# Mutations in a minibinder against a flavin reductase-like protein

This site on the flavin reductase like domain-containing protein from Alphaproteobacteria posed a mixed chemical problem. An 84-residue helical binder had to cover aromatic and aliphatic side chains on the target's strands while accommodating polar neighbours and a charged loop.

Target sequence: MNAMAAPSIAAQVELGLRRLCKTVVVITSWHDGKRWAMTATSLSEFSKDPPSLLICVDKADSLHTPLSAGANFCINILSADQRAVSRRCDEGIRRSARFAEGRWGSGACGSPYLCDGQASFFCDYETHFEHGSHLILIGAVKEVQISGGIDPLVCLDGAYGRATRMPD

Starting binder sequence: DDDDDDDDEDDEEAKKIVRKQLALLRKLAKDVKDPQKKKAAKYFERQFEYVLKKGKKVSSFSDKFFKVLNLLIKLMQEEIKQRQ

Co-folded model of the target and the binder:
Amino acid sequence: MNAMAAPSIAAQVELGLRRLCKTVVVITSWHDGKRWAMTATSLSEFSKDPPSLLICVDKADSLHTPLSAGANFCINILSADQRAVSRRCDEGIRRSARFAEGRWGSGACGSPYLCDGQASFFCDYETHFEHGSHLILIGAVKEVQISGGIDPLVCLDGAYGRATRMPD
Amino acid sequence: DDDDDDDDEDDEEAKKIVRKQLALLRKLAKDVKDPQKKKAAKYFERQFEYVLKKGKKVSSFSDKFFKVLNLLIKLMQEEIKQRQ
């Protein structure tokens, strides 16, 4: 009977996490004269004072290079109509092609940011450390740019979506 | 305000816990050899020192903050034990 064993704990966690609604962000950085970008869904508030954010980055992504070197970075919350930006910045896309979609500006230190996204958090690198397949990255927020009305791109059950306010 | 007074009592209790964790963190940071774990530990030390010196509230740290700190502590303890 054990030939048809239940999925591993890792597989069960993955299935369970499809029920977790997550906001889609793109992490951007300027390092060694190059622009870097990666789509992520792991943004978390970390500290309110001083304002700090946490994000988990897959160690296999090319963004690992600037972040493990301590480069500053920007976290960009995407608008619901920016799925193309998300797909362009996903794993499997070569680094230089990741900026082909979206309107990108340059921040004060050269960090790219998404001009027409929901919000961009310009972070100084504070620290990171590795656990398992991921790098846990902490940044201190130095500047925030917010645009438009609240309409973020989300990911739920492996598909893109948007948030809808429940009726009162 | 009365709400501020209650927060101050809770915050003082939380700061006792923070002082204990800071002492542990300083000890582990001295013993660990991995430069990145040492740098990460120093980040958490600075955050605790900021709260304690500036009279800020411990509640400014998220639950995630403490969960990540506890993971780092575990990883530092594992490294030190493996070298023994």

All structures were predicted, and every effect came from comparing modelled interfaces rather than from measurement. Each design was built on the best design so far and compared with it.

## A40→S

Binder A40, in helix 2, rested against target F129. Serine was predicted to be neutral, and alanine stayed. The new hydroxyl hydrogen-bonded to target T127 and the H128 backbone, but binder positions 40 and 72 both lost contact with target F129. The polar gains may have offset the lost packing.

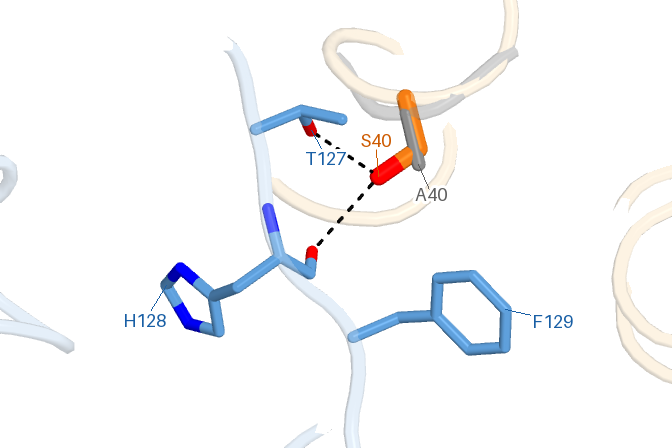
A40→S, with the old side chain in gray, the new one in orange, and target T127, H128 and F129 in blue. Dashes in these pictures mark polar contacts in a single prediction; some don't hold up in repeat predictions, and the text doesn't count them.

## S60→V

In a binder loop, S60 shared a backbone-to-backbone hydrogen bond with target K48. The valine design outperformed the start in silico and was carried forward. V60 kept that bond and added packing against target D49. Binder S62, K64 and V68 also gained contacts with the target's E45 backbone, S44 and L54, respectively, suggesting that the branched side chain helped seat this region.

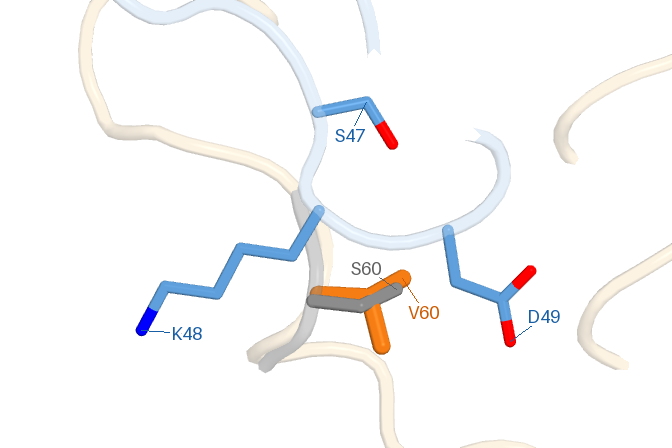
S60→V beside target S47, K48 and D49.

## F61→M

The binder's next loop residue, F61, only grazed target F46 and S47. Methionine left predicted affinity essentially unchanged and was not adopted. It made the same marginal contacts, consistent with a peripheral position, although nearby contacts shifted.

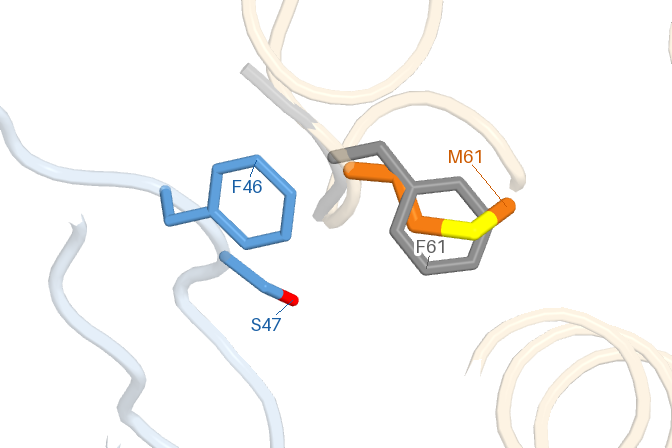
F61→M near target F46 and S47.

## A29→L and K37→F

Neither binder A29, in helix 1, nor K37, in helix 2, had a persistent target contact. Together the mutations were predicted to be beneficial, and both were kept. F37 packed against target F129, while L29 remained unengaged. Binder Q36 shifted from target H128 to E130, and binder K64 reached target L54. The aromatic pairing was a plausible cause, but neither mutation was tested alone.

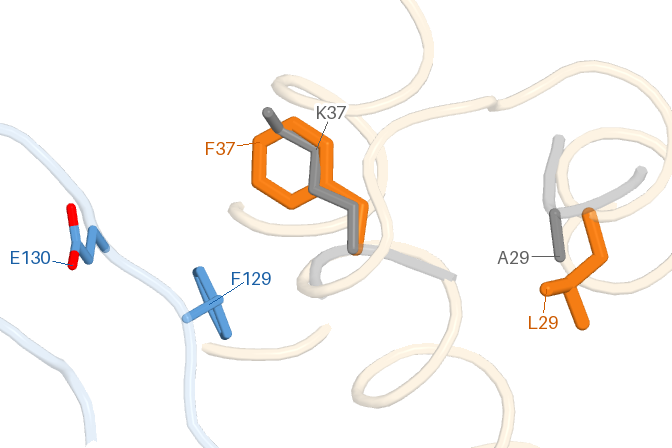
K37→F and A29→L, shown with target F129 and E130.

## R46→E and V68→M

Binder R46, in helix 2, formed a salt bridge with target E126, and binder V68, in helix 3, lay against target F46 and F129. The double mutant underperformed severely in silico and was discarded. It could not be placed reliably on the target. Glutamate may have repelled target E126, or the longer methionine may have crowded the aromatic patch, but their effects could not be separated.

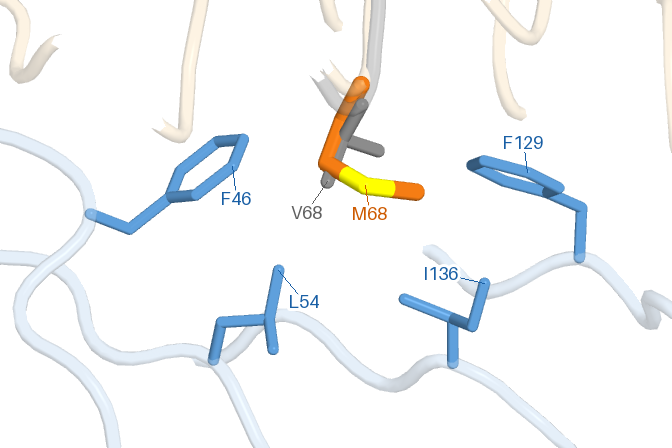
V68→M with target F46, L54, F129 and I136.

## Q82→A

Near the end of binder helix 3, Q82 made no lasting contact with the target. The mutation was predicted to be neutral and was not kept. Alanine was equally unengaged, as expected outside the interface.

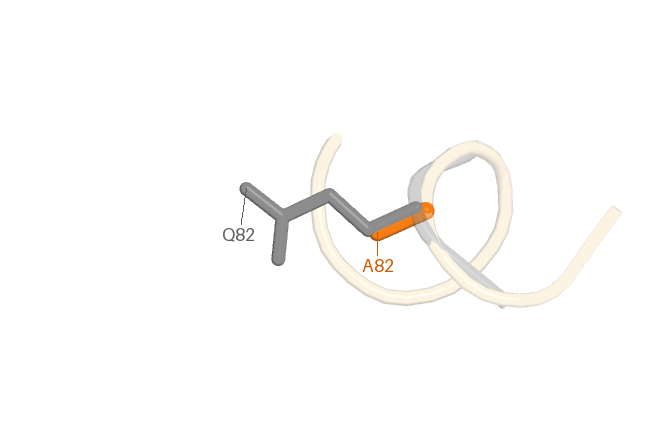
Q82→A, with no target residue close enough to draw.

## L71→Q

Binder L71, in helix 3, packed against target F129 and H131. Glutamine was expected to reduce affinity sharply, so leucine remained. Q71 merely brushed target I136, and the contacts of binder K64 with target L54 and binder L75 with target H131 disappeared. A polar amide was probably a poor cover for these rings.

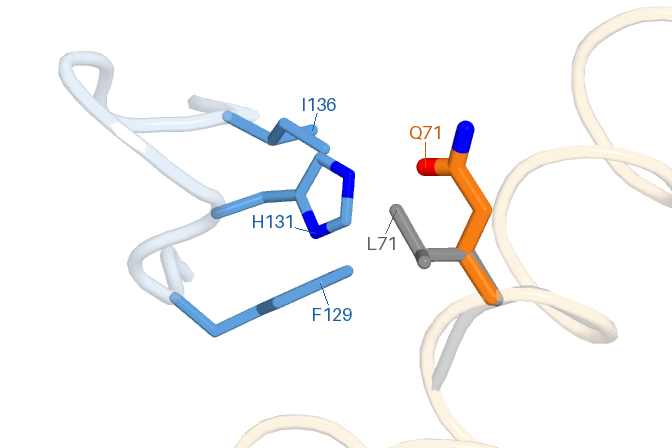
L71→Q near target F129, H131 and I136.

## Q47→R

From binder helix 2, Q47 lightly touched target P50. The arginine design underperformed in silico and was set aside. R47 nevertheless hydrogen-bonded to target S47 and the D49 backbone and packed against target P50. These added contacts did not explain the result, though confining a flexible, charged side chain may have carried a cost.

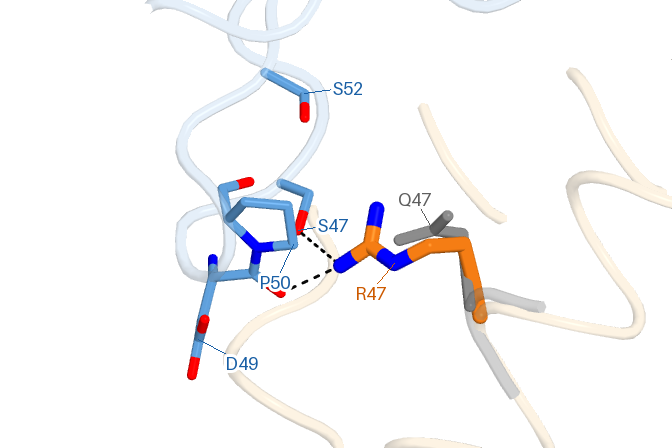
Q47→R with target S47, D49, P50 and S52.

## K39→H

Binder K39, also in helix 2, made only glancing contact with target T127. Histidine was expected to enhance affinity and joined the best design so far. It both hydrogen-bonded to and packed against that threonine, while binder K64 regained a contact with target S44. The compact polar ring likely suited a partner bearing both a hydroxyl and a methyl group.

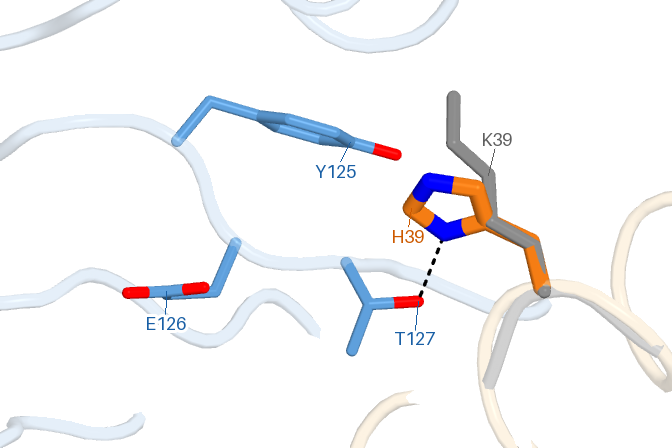
K39→H beside target Y125, E126 and T127.

## A40→E

Binder A40 now touched target F129 and made a backbone hydrogen bond to target T127. Glutamate was predicted to be strongly deleterious and was rejected. No dependable binding arrangement emerged. Since serine had been tolerated, this position probably lacked room for a long, charged side chain.

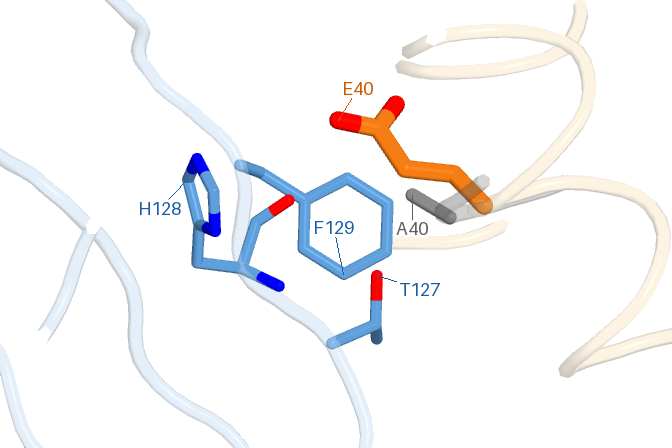
A40→E with target T127, H128 and F129.

## V60→T

Binder V60 packed against target D49, and its backbone hydrogen-bonded to target S47 and K48. Threonine underperformed in silico, leaving valine in place. The backbone bonds survived, but a hydrogen bond to the target D49 backbone replaced the packing, and binder K64 lost target S44. Because threonine matches valine in shape, and serine also trailed valine, nonpolar character appeared to matter here.

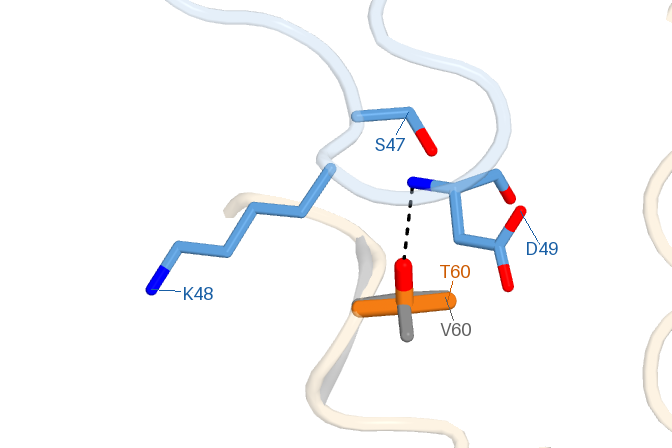
V60→T beside target S47, K48 and D49.

## Q36→R

In binder helix 2, Q36 lay against target F129 and E130, hydrogen-bonding to the latter's side chain and backbone. Arginine was predicted to be deleterious and was dropped. Rather than pairing with the acidic target E130, it hydrogen-bonded to target Y125 and H128 and packed on that histidine. Its greater length may have prevented the fit that glutamine achieved.

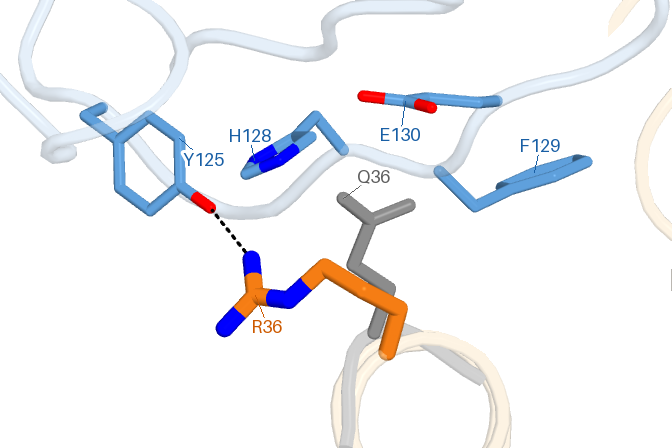
Q36→R with target Y125, H128, F129 and E130.

## L75→F

Binder L75, in helix 3, contacted target F129 and H131. Reduced affinity was expected with phenylalanine, so leucine was retained. F75 touched the same two residues, but binder K64 lost its packing against target S44 and L54. The bulkier ring may have nudged the helix out of position.

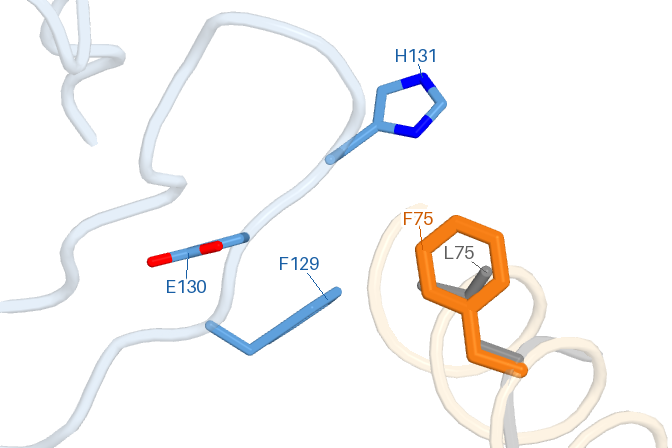
L75→F near target F129, E130 and H131.

## K64→A

Early in binder helix 3, K64 leaned on target S44 and L54. The alanine design outperformed the best design so far in silico and replaced it. A64 only skimmed target E45, F46 and L54, so contacts alone did not account for the gain. Removing a flexible, charged side chain from beside a hydrophobic patch may have lowered the cost of burying it.

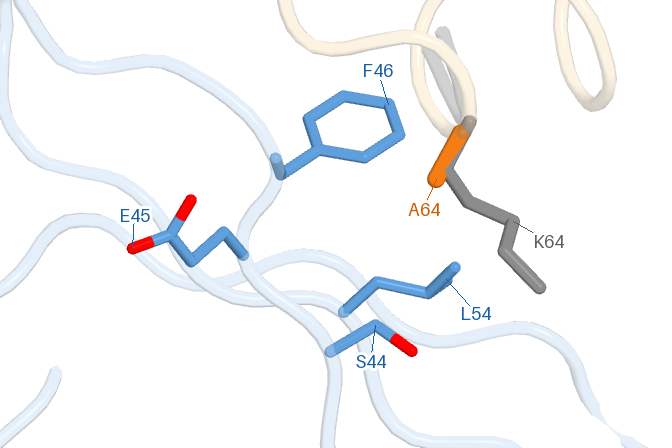
K64→A with target S44, E45, F46 and L54.

## L75→P

Binder L75 still packed against target F129 and H131. Proline was predicted to be highly deleterious and was not kept. It made no stable target contact. Binder Q36 and F37 also lost target F129, while binder H39 and Y43 gained it. Proline lacks the backbone NH that helices use for hydrogen bonding, so it may have distorted helix 3 and shifted the whole interface.

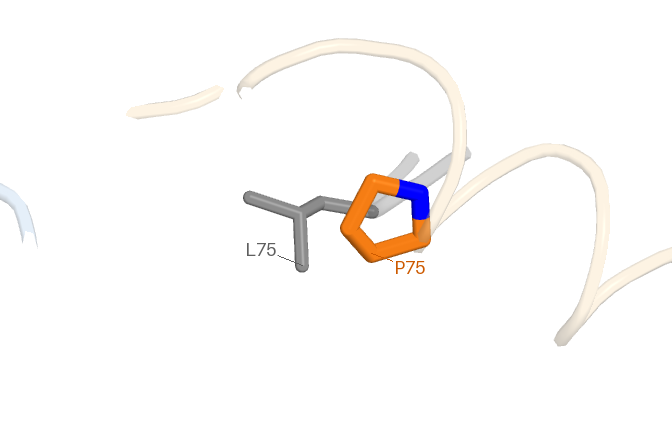
L75→P, with the old binder superimposed on the new pose and no target residue near enough to draw.

## F65→L

Binder F65, in helix 3, sat against target F46. With leucine, the design underperformed in silico and was discarded. L65 still reached the same ring, but its smaller aliphatic surface probably covered it less well.

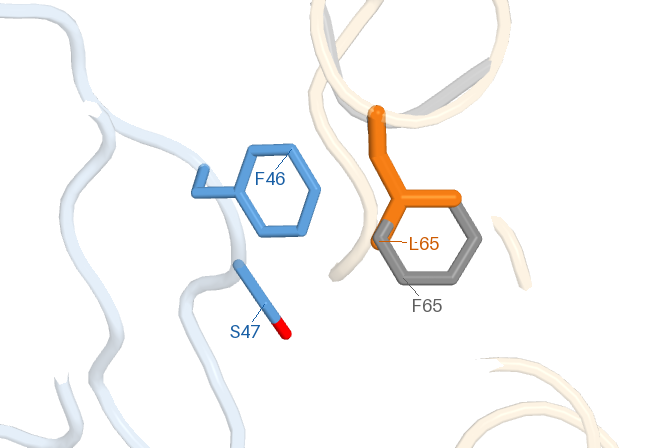
F65→L beside target F46 and S47.

## F65→H

The same binder residue, F65, packed against target F46, was next changed to histidine. This mutation was expected to reduce affinity, and phenylalanine stayed. The contact again persisted. Taken with the leucine result, this suggested a preference for a side chain that is both aromatic and nonpolar.

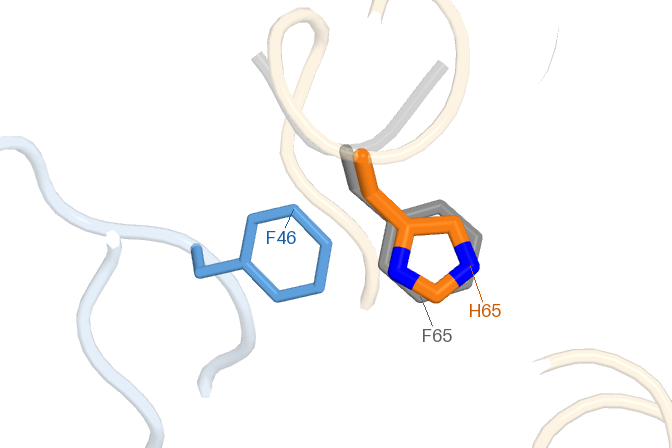
F65→H beside target F46.

## A29→L, K37→F, K39→H, S60→V and K64→A together

The overall best design carried these five mutations. It far outperformed the start in silico, and its interface was predicted with confidence.

Final binder sequence: DDDDDDDDEDDEEAKKIVRKQLALLRKLLKDVKDPQFKHAAKYFERQFEYVLKKGKKVSVFSDAFFKVLNLLIKLMQEEIKQRQ

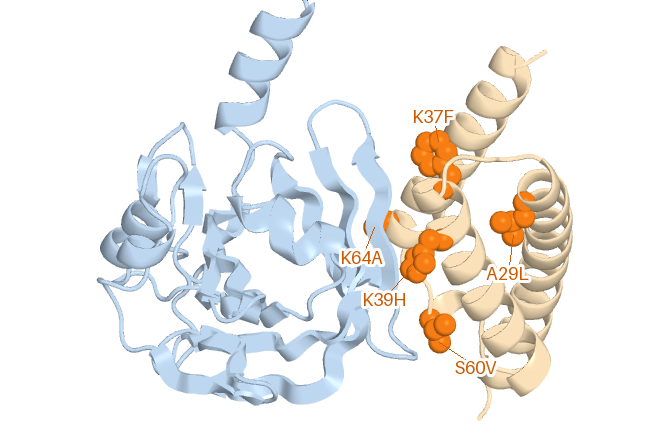
The final complex, with the target in pale blue, the binder in pale orange and the side chains that differ from the start as orange spheres.

## What the predictions favored

The predictions favored hydrophobic cover for two target rings. Binder Y43, F44, F65 and V68 surrounded target F46, while binder F37, A40, V68, L71, L72 and L75 surrounded target F129. Of the binder residues tried, the preferred ones were a small side chain at 40, phenylalanine at 65 and leucine at 71 and 75.

Polar contacts bordered this core. Binder Q36 and H39 hydrogen-bonded to target E130 and T127, respectively, binder Y50 and K56 engaged target D49, and binder V60 and S62 paired backbones with target K48 and F46. On the binder, the models preferred glutamine at 36, histidine at 39, nonpolar valine at 60 and alanine over lysine at 64.

They disfavored glutamate at binder position 40, a polar amide at 71, phenylalanine or proline at 75, arginine at 36 or 47, and R46→E combined with V68→M. Extra hydrogen bonds alone did not ensure a predicted gain, particularly when they came at the expense of packing.